The target is a low molecular weight phosphotyrosine protein phosphatase from Bacteroidota.

Target sequence: MKILFVCLGNICRSPIAETVFNQLLAEKGLTEHYEIDSAGLDNYHEGELADPRMRRHAELHGYNITHRSRPIKPSDFNHFDLILGMDPSNIRELLSRASEANRHKIKLLGDYCQQHTVDAIPDPYLGVDKDFEYVIELVEDACAGLLLEIESNGEHTRS

Starting minibinder sequence: QESFYFSFLTDEGYDEFMEYFREVLLKIAKELSEEGAEEKFKELKEQLVKEVLEEAKKLGASEKEIEKFKKRSKYDFIVIKKRYF

Here is the predicted structure of the unmutated complex.
Amino acid sequence: MKILFVCLGNICRSPIAETVFNQLLAEKGLTEHYEIDSAGLDNYHEGELADPRMRRHAELHGYNITHRSRPIKPSDFNHFDLILGMDPSNIRELLSRASEANRHKIKLLGDYCQQHTVDAIPDPYLGVDKDFEYVIELVEDACAGLLLEIESNGEHTRS
Amino acid sequence: QESFYFSFLTDEGYDEFMEYFREVLLKIAKELSEEGAEEKFKELKEQLVKEVLEEAKKLGASEKEIEKFKKRSKYDFIVIKKRYF
């Protein structure tokens, strides 16, 4: 299964989503069945580590974000099986770039939450500590729900 | 002159400077949004960026460091403008 997490800058939401999902896979012994990456809709932070505030808050929860920002590439739409945007603005931009054949791959990460009902994983960039903590809370819930759905479908599939 | 500009040359100092720069832009945007003065915000941001780049060059910043600052300032401007204007 090949999954790409996408936000605007690839410095806050998509790096923590990638990191949380990878740690969940490792805890369940599933890492070798997945390819996980993250990317941004722009390139202004290309090559940079995640936002220092996002890294600090992630570290408090036992996560180590090592991803360096990269822009999404045209080839990503064919390569990945699932492309997860953080908010409706991300989804609109992804859909505008995707071919008709690839549009079905594009989903909102927040729709997979089991303990929350949200329209978006909000951008914490102009926020304060609690906004970064809230992003982690939503991402943990959404990643757990996403994995449950993927693995449940795999268990029901014979072919 | 300012310690933040000198710190511009390290990753830690750069991150501290960019937090300060973002705070300055936020203050300007909040003040100007009350008047709906989006074009004035753009003009002040461009002036501030120019002043930072002139000081960074005096302190010996590389072309790579200068381009990094330019890209980050554009990102900050876009995000702040979207929120307040």
């Amino acid at each position: 299964m090949k999954i790409l997490f996408v936000c605007l800058g690839n410095i806050c939401r998509s790096p923590i989503a990638e990191t949380v999902f990878n740690q969940l896979l490792a805890e369940k012994g599933l890492t070798e069945h997945y390819e996980i990456d993250s990317a941004g809709l722009d390139n202004y932070h290309e090559g940079e580590l995640a936002d220092p505030r996002m890294r600090r808050h992630a570290e408090l929860h036992g996560y180590n974000i090592t991803h360096r920002s990269r822009p999404i590439k045209p080839s990503d739409f064919n390569h990945f099986d699932l492309i997860l945007g953080m908010d409706p603005s991300n989804i609109r931009e992804l859909l505008s770039r995707a071919s008709e054949a690839n549009r079905h791959k594009i989903k909102l990460l927040g729709d997979y939450c089991q303990q929350h009902t949200v329209d978006a994983i909000p951008d914490p960039y102009l926020g304060v500590d609690k906004d970064f903590e809230y992003v982690i809370e939503l991402v943990e819930d959404a990643c757990a729900g996403l994995l449950l759905e993927i693995e449940s479908n795999g268990e029901h599939t014979r072919s | 002159q300012e310690s933040f500009y000198f710190s511009f040359l390290t990753d830690e100092g750069y991150d501290e400077f960019m937090e300060y720069f973002r705070e300055v832009l936020l203050k300007i945007a909040k003040e100007l949004s009350e008047e709906g003065a989006e074009e004035k915000f753009k003009e002040l941001k461009e002036q501030l960026v120019k002043e930072v780049l002139e000081e960074a060059k005096k302190l010996g910043a590389s072309e790579k460091e200068i381009e990094k600052f330019k890209k980050r300032s554009k990102y900050d401007f876009i995000v702040i403008k979207k929120r307040y204007f």

Nothing here was measured: every structure and every effect on binding is a computed prediction.

The first design combines R22N and Y75F. R22, in the binder's second helix, hydrogen-bonds to target Y125 and lies against L126, while Y75, in its fourth helix, nestles among target loop residues L8, G9, I11, D42, Y44, H45 and Y125. The variant is predicted to lose much of its affinity. No reliable placement on the target emerges, and either asparagine's short reach or the missing tyrosine hydroxyl could be responsible. The starting design remains the incumbent, the best so far.

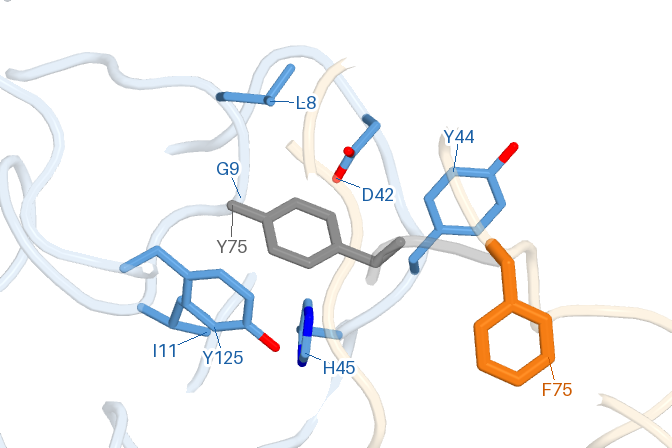
Y75F, overlaid on the earlier pose, among target L8, G9, I11, D42, Y44, H45 and Y125, with the old side chain gray, the new one orange and target residues blue. In every panel, a dashed line is a polar contact in that particular model; the text goes by what most predictions agree on, which may be fewer bonds.

Next come R22M and D76P, replacing both binder residues that hydrogen-bond to target Y125. Against the incumbent, the pair is predicted to make a far poorer binder. Its docking is uncertain. Methionine cannot replicate arginine's polar contact, and proline, lacking a backbone NH, may disrupt the fourth helix.

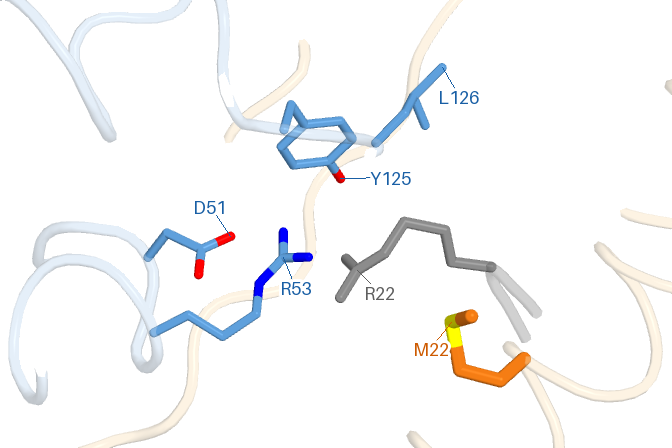
R22M, overlaid on the earlier pose, near target D51, R53, Y125 and L126.

Y75D and I80Q replace the enclosed tyrosine and an isoleucine resting on target L126. The predicted effect is strongly affinity-reducing. The model cannot settle on a complex, plausibly because both substitutions put polar groups where large nonpolar surfaces packed, and aspartate would bring like charge near target D42.

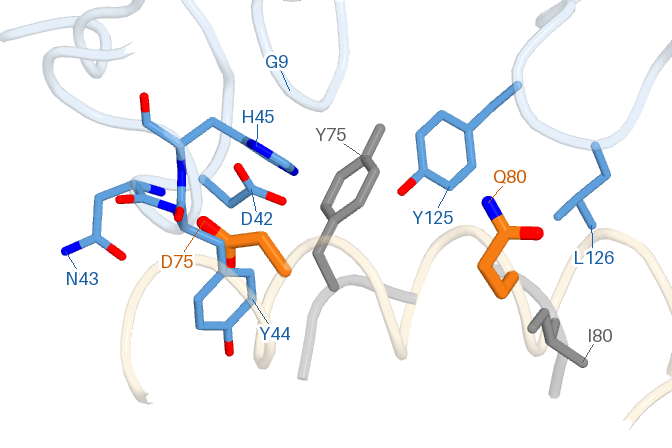
Y75D and I80Q, overlaid on the earlier pose, with target D42, Y44, Y125 and L126.

Y75R and I80V alter the same contacts, in the target's loop pocket and on its L126. The binder is now expected to bind much less readily. Again there is no dependable pose. Valine is a mild change, so suspicion falls on a flexible, charged arginine standing in for a flat ring, though the two are not separated.

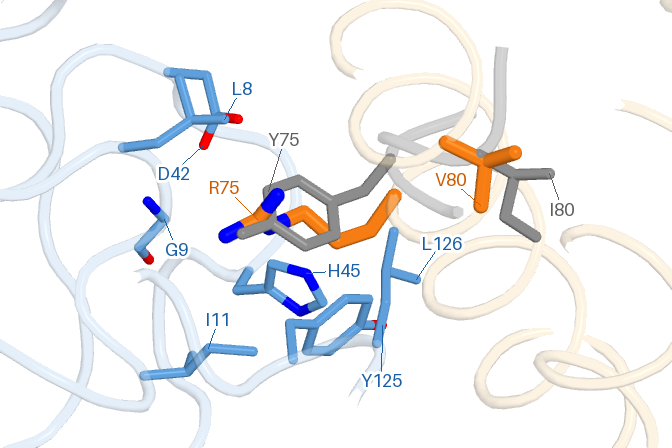
Y75R and I80V with target L8, G9, I11, D42, H45, Y125 and L126.

The next design pairs Q1M with R72H. Binder Q1 makes no lasting target contact, while R72, in the fourth helix, hydrogen-bonds to target H45 and forms a salt bridge with E48. Carrying both, the binder is predicted to bind far better, and it becomes the incumbent. M1 also stays clear of the target, whereas H72 packs against H45 and hydrogen-bonds to both H45 and E48. A compact ring may hold these polar partners with less loss of flexibility than arginine, although a contribution from M1 cannot be excluded.

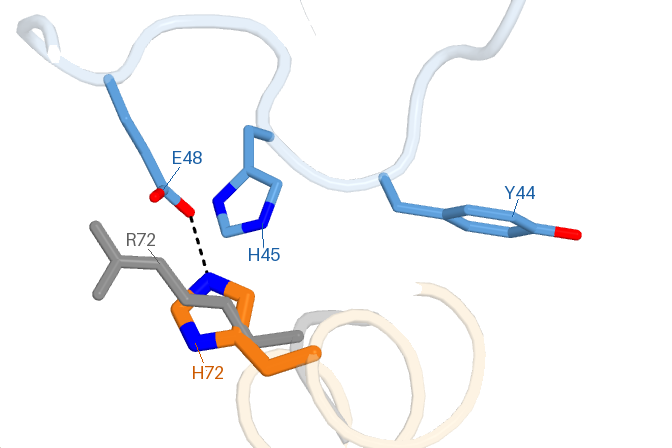
R72H beside target Y44, H45 and E48.

With M1 and H72 carried forward, R22H and D76V replace the binder's hydrogen-bonding partners for target Y125. This variant is expected to lose a great deal of affinity. Both new residues touch target L126 and leave Y125. Binder K71 gains a salt bridge to target E48, but H72 loses its bond to E48 and Y75 slips off G9, suggesting an unfavorable shift across the interface.

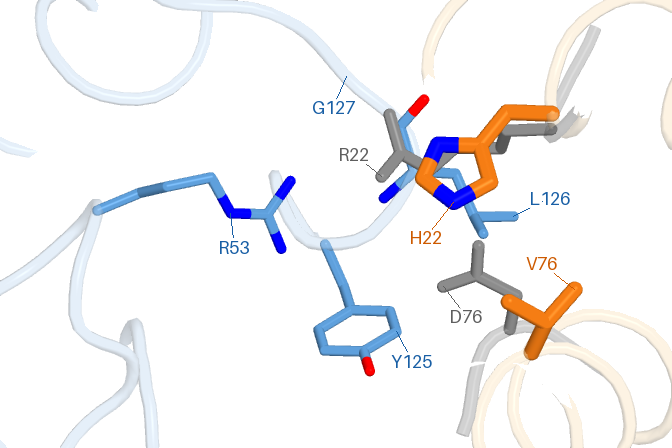
R22H and D76V near target R53, Y125, L126 and G127, with the old binder overlaid on the new pose.

Y75L and D76A replace the pocket tyrosine and its neighbor, which bonds to target Y125. Relative to the incumbent, they are predicted to leave a much poorer binder. L75 keeps target L8, Y44, H45 and Y125 but no longer reaches G9, I11 or D42, and A76 merely packs against Y125. Leucine probably leaves the pocket underfilled.

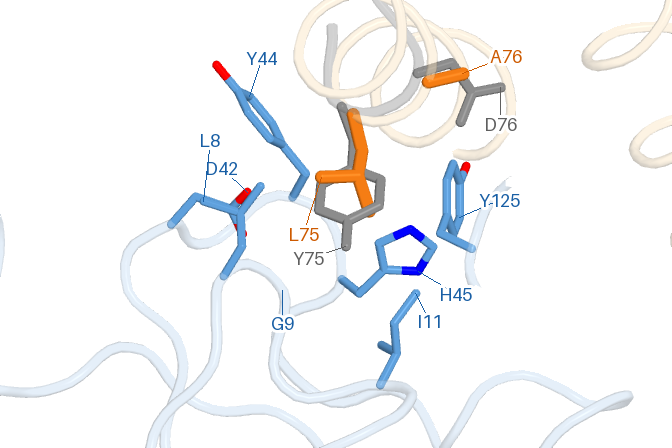
Y75L and D76A with target L8, G9, I11, D42, Y44, H45 and Y125.

K74S and I78P change residues a turn apart in the binder's fourth helix, both lying against target Y44. The prediction is a sharp reduction in affinity. No trustworthy complex is obtained. Serine offers little surface to an aromatic ring, and proline may distort the helix that presents Y75.

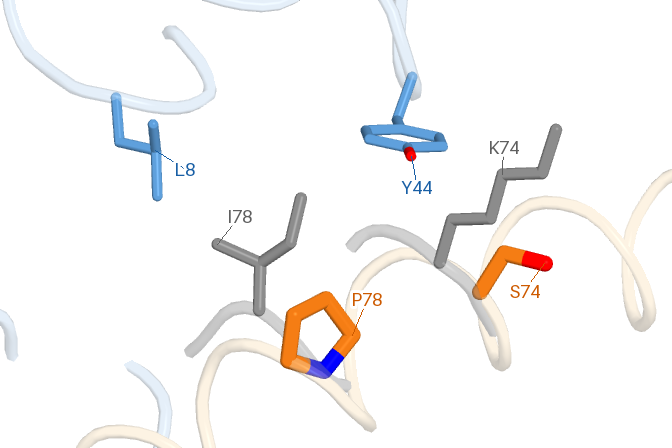
K74S and I78P near target L8 and Y44.

The following design has L26R, at a second-helix position touching target L126, and Y75M, in the pocket. With these, the binder is modelled as binding far less readily. R26 hydrogen-bonds to the backbone of L126, but M75 misses target I11, D42 and H45, and binder R22 loses its bond to Y125. A slender methionine seems a poor substitute for the ring, and trading away nonpolar packing at position 26 may add to the cost.

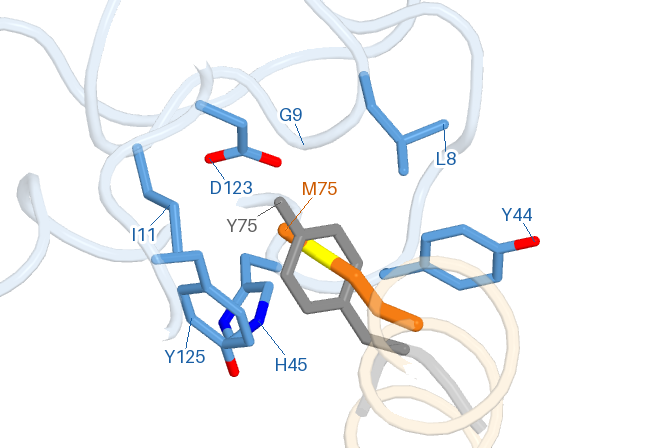
Y75M among target L8, G9, I11, Y44, H45, D123 and Y125.

K82V and R83Y sit near the end of the fourth helix, where K82 grazes target S89 and R83 leans on L126. Carrying them, the binder is predicted to bind far worse than the incumbent. The pose becomes uncertain, and these modest original contacts do not explain so large an effect.

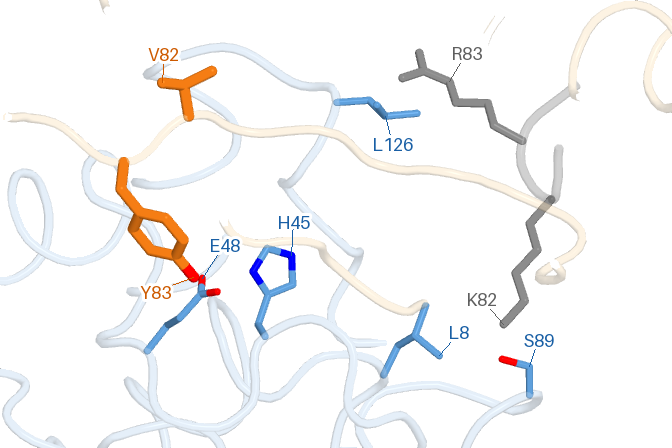
R83Y and K82V, overlaid on the earlier pose, with target L8, H45, E48, S89 and L126.

R22Q and L26F both alter the second helix, where R22 bonds to target Y125 and both residues touch L126. The variant is predicted to lose affinity, plainly though not drastically. F26 still meets L126, but Q22 only brushes Y125. Removing arginine's positive charge from beside target R53 might seem helpful, but any benefit appears outweighed by lost contact or by phenylalanine's bulk.

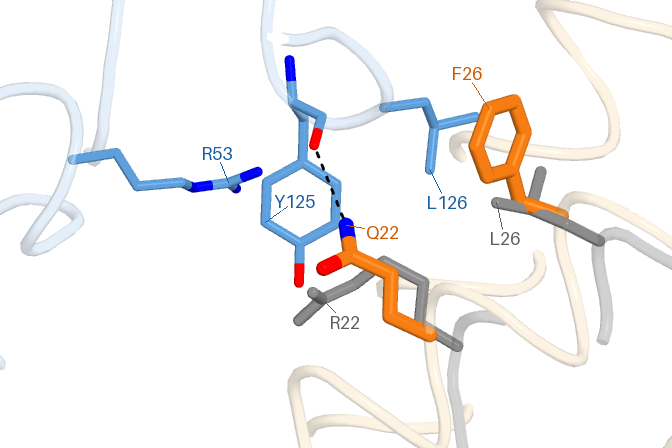
R22Q and L26F near target R53, Y125 and L126.

K71G and D76R replace a binder lysine lying on target Y44 and the aspartate bonded to Y125. Against the incumbent, the expected result is a far poorer binder. R76 keeps a hydrogen bond to Y125, yet G71 hardly reaches Y44, binder R22 loses its own bond to Y125, and Y75 leaves target D42. Glycine may loosen the helix, or a second arginine may displace R22.

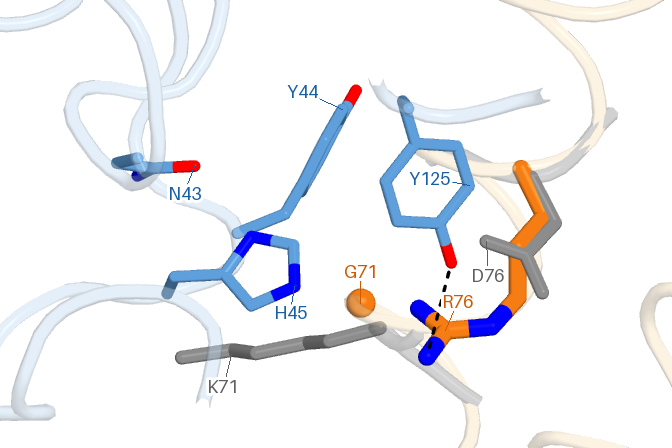
D76R and K71G with target N43, Y44, H45 and Y125.

H72N and Y75W change the histidine bonded to target H45 and E48, along with the pocket tyrosine. The computed effect is heavily affinity-reducing. No convincing pose results. Tryptophan may be too broad for the pocket, and asparagine lacks the ring that packed against H45.

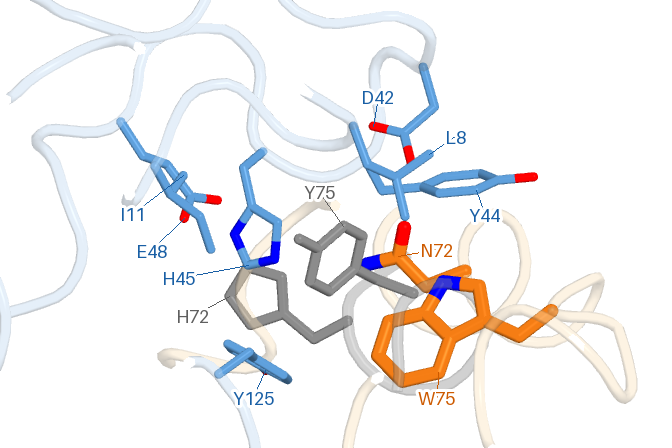
Y75W and H72N, overlaid on the earlier pose, with target I11, D42, Y44, H45, E48 and Y125.

L26V and D76L modify the binder's contacts with target L126 and Y125, respectively. The binder is now predicted to bind more readily, a clear gain that makes this the incumbent. V26 still touches L126, and L76 packs against Y125 without a hydrogen bond. Binder R22 also gives up its bond to Y125, while binder D15 and E19 gain contact with target P52 and R53. Leucine may cover the tyrosine ring at less cost than burying a charge. Valine and alanine at 76 appeared in much poorer designs, so side-chain shape or the accompanying substitutions probably matter too.

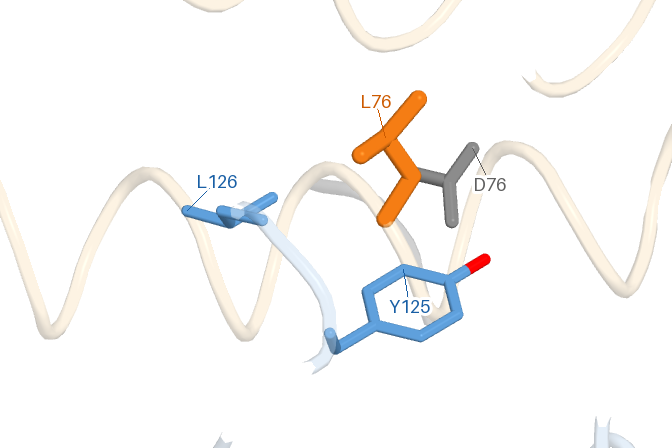
D76L beside target Y125 and L126.

With V26 and L76 also retained, the next design combines R22Q and Y75F. Here R22 packs against target Y125, and Y75 hydrogen-bonds to the backbone of target G9 within its pocket. Carrying the pair, the binder is expected to bind far worse. F75 touches all the same residues but cannot make that bond, Q22 moves to L126, and the contacts with target P52 and R53 disappear. The hydroxyl may help fix the ring in place, though R22Q could share the blame.

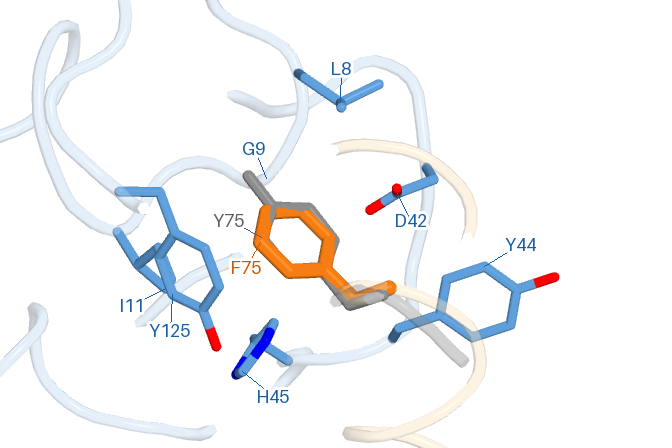
Y75F among target L8, G9, I11, D42, Y44, H45 and Y125.

K68R and K74Q change fourth-helix lysines, one skimming target E48 and the other lying against Y44. The variant is predicted to keep roughly the incumbent's affinity, and is not adopted. R68 finds no stable partner, while Q74 maintains the contact with Y44. This suggests that position 74 supplies packing surface more than charge.

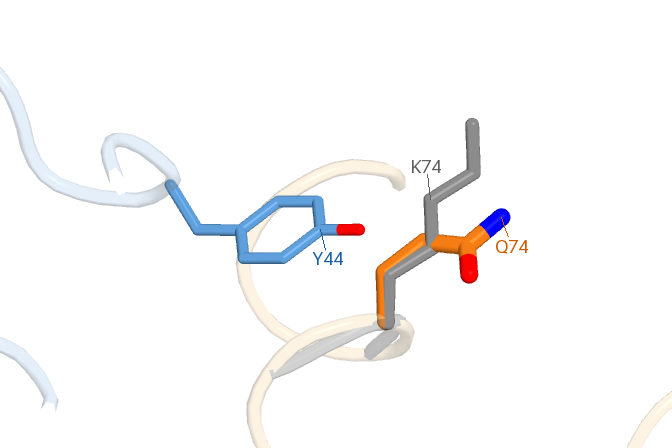
K74Q beside target Y44.

K68R, at that faint contact with target E48, now accompanies I78K, which replaces an isoleucine against Y44. The pair is predicted to leave binding essentially unchanged, so the incumbent stays. R68 again has no steady contact, and K78 exchanges the packing for a salt bridge with target D42. The gain and loss may simply cancel.

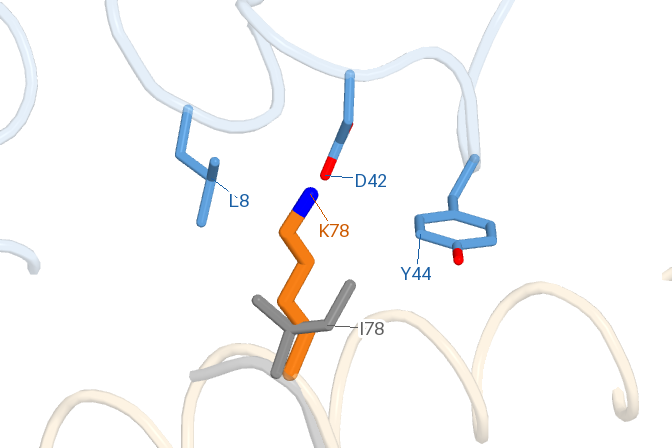
I78K near target L8, D42 and Y44.

K71R and K74Q replace binder lysines that touch target Y44, K71 only lightly. The predicted effect is about affinity-neutral, and the incumbent stands. R71 packs against Y44, hydrogen-bonds to its backbone and forms a salt bridge with target E48, while Q74 stays on Y44. The added contacts bring no evident benefit, perhaps because polar groups here interact just as well with water.

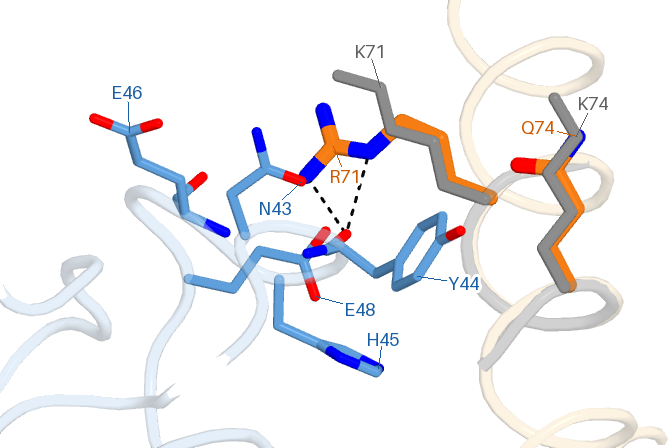
K71R and K74Q with target N43, Y44, H45, E46 and E48.

The best design overall carries Q1M, L26V, R72H and D76L. It has a confidently modelled interface and is predicted to bind far better than the start.

Final sequence: MESFYFSFLTDEGYDEFMEYFREVLVKIAKELSEEGAEEKFKELKEQLVKEVLEEAKKLGASEKEIEKFKKHSKYLFIVIKKRYF

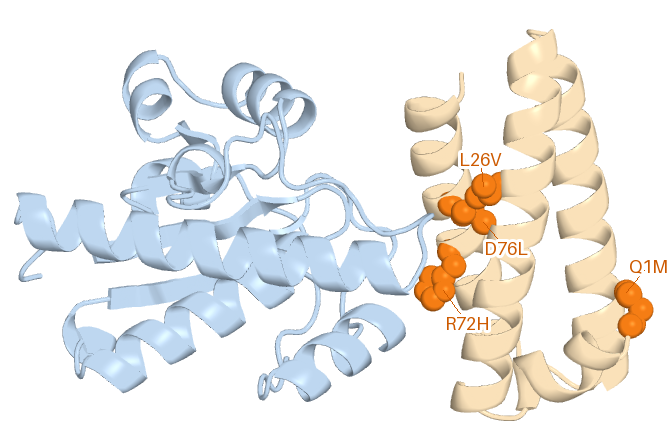
The final complex, with the target pale blue, the binder pale orange and side chains that differ from the start as orange spheres.

The predictions favor a binder whose fourth helix seats Y75 among target L8, G9, I11, D42, Y44, H45 and Y125, with a hydrogen bond to the G9 backbone. Every design replacing this tyrosine fares far worse, though each also has a second substitution. Alongside it, they favor a compact hydrogen-bonding histidine at 72 for target H45 and E48.

Target Y125 and L126 appear to want nonpolar cover, supplied by binder V26, L76, V79 and I80, with R83 also resting on L126. Arginine at 22 is worth keeping despite nearby target R53, since every design without it is predicted to bind worse. At the edges, binder D15 meets target P52, E19 forms a salt bridge with R56, and K82 hydrogen-bonds to S89.

There is more freedom around target Y44 and E48, where arginine at binder 68 or 71, glutamine at 74 and lysine at 78 are tolerated, but extra salt bridges bring no predicted gain. The predictions discourage proline or glycine in the fourth helix, replacing K82 and R83 with valine and tyrosine, and putting anything tried here in place of Y75.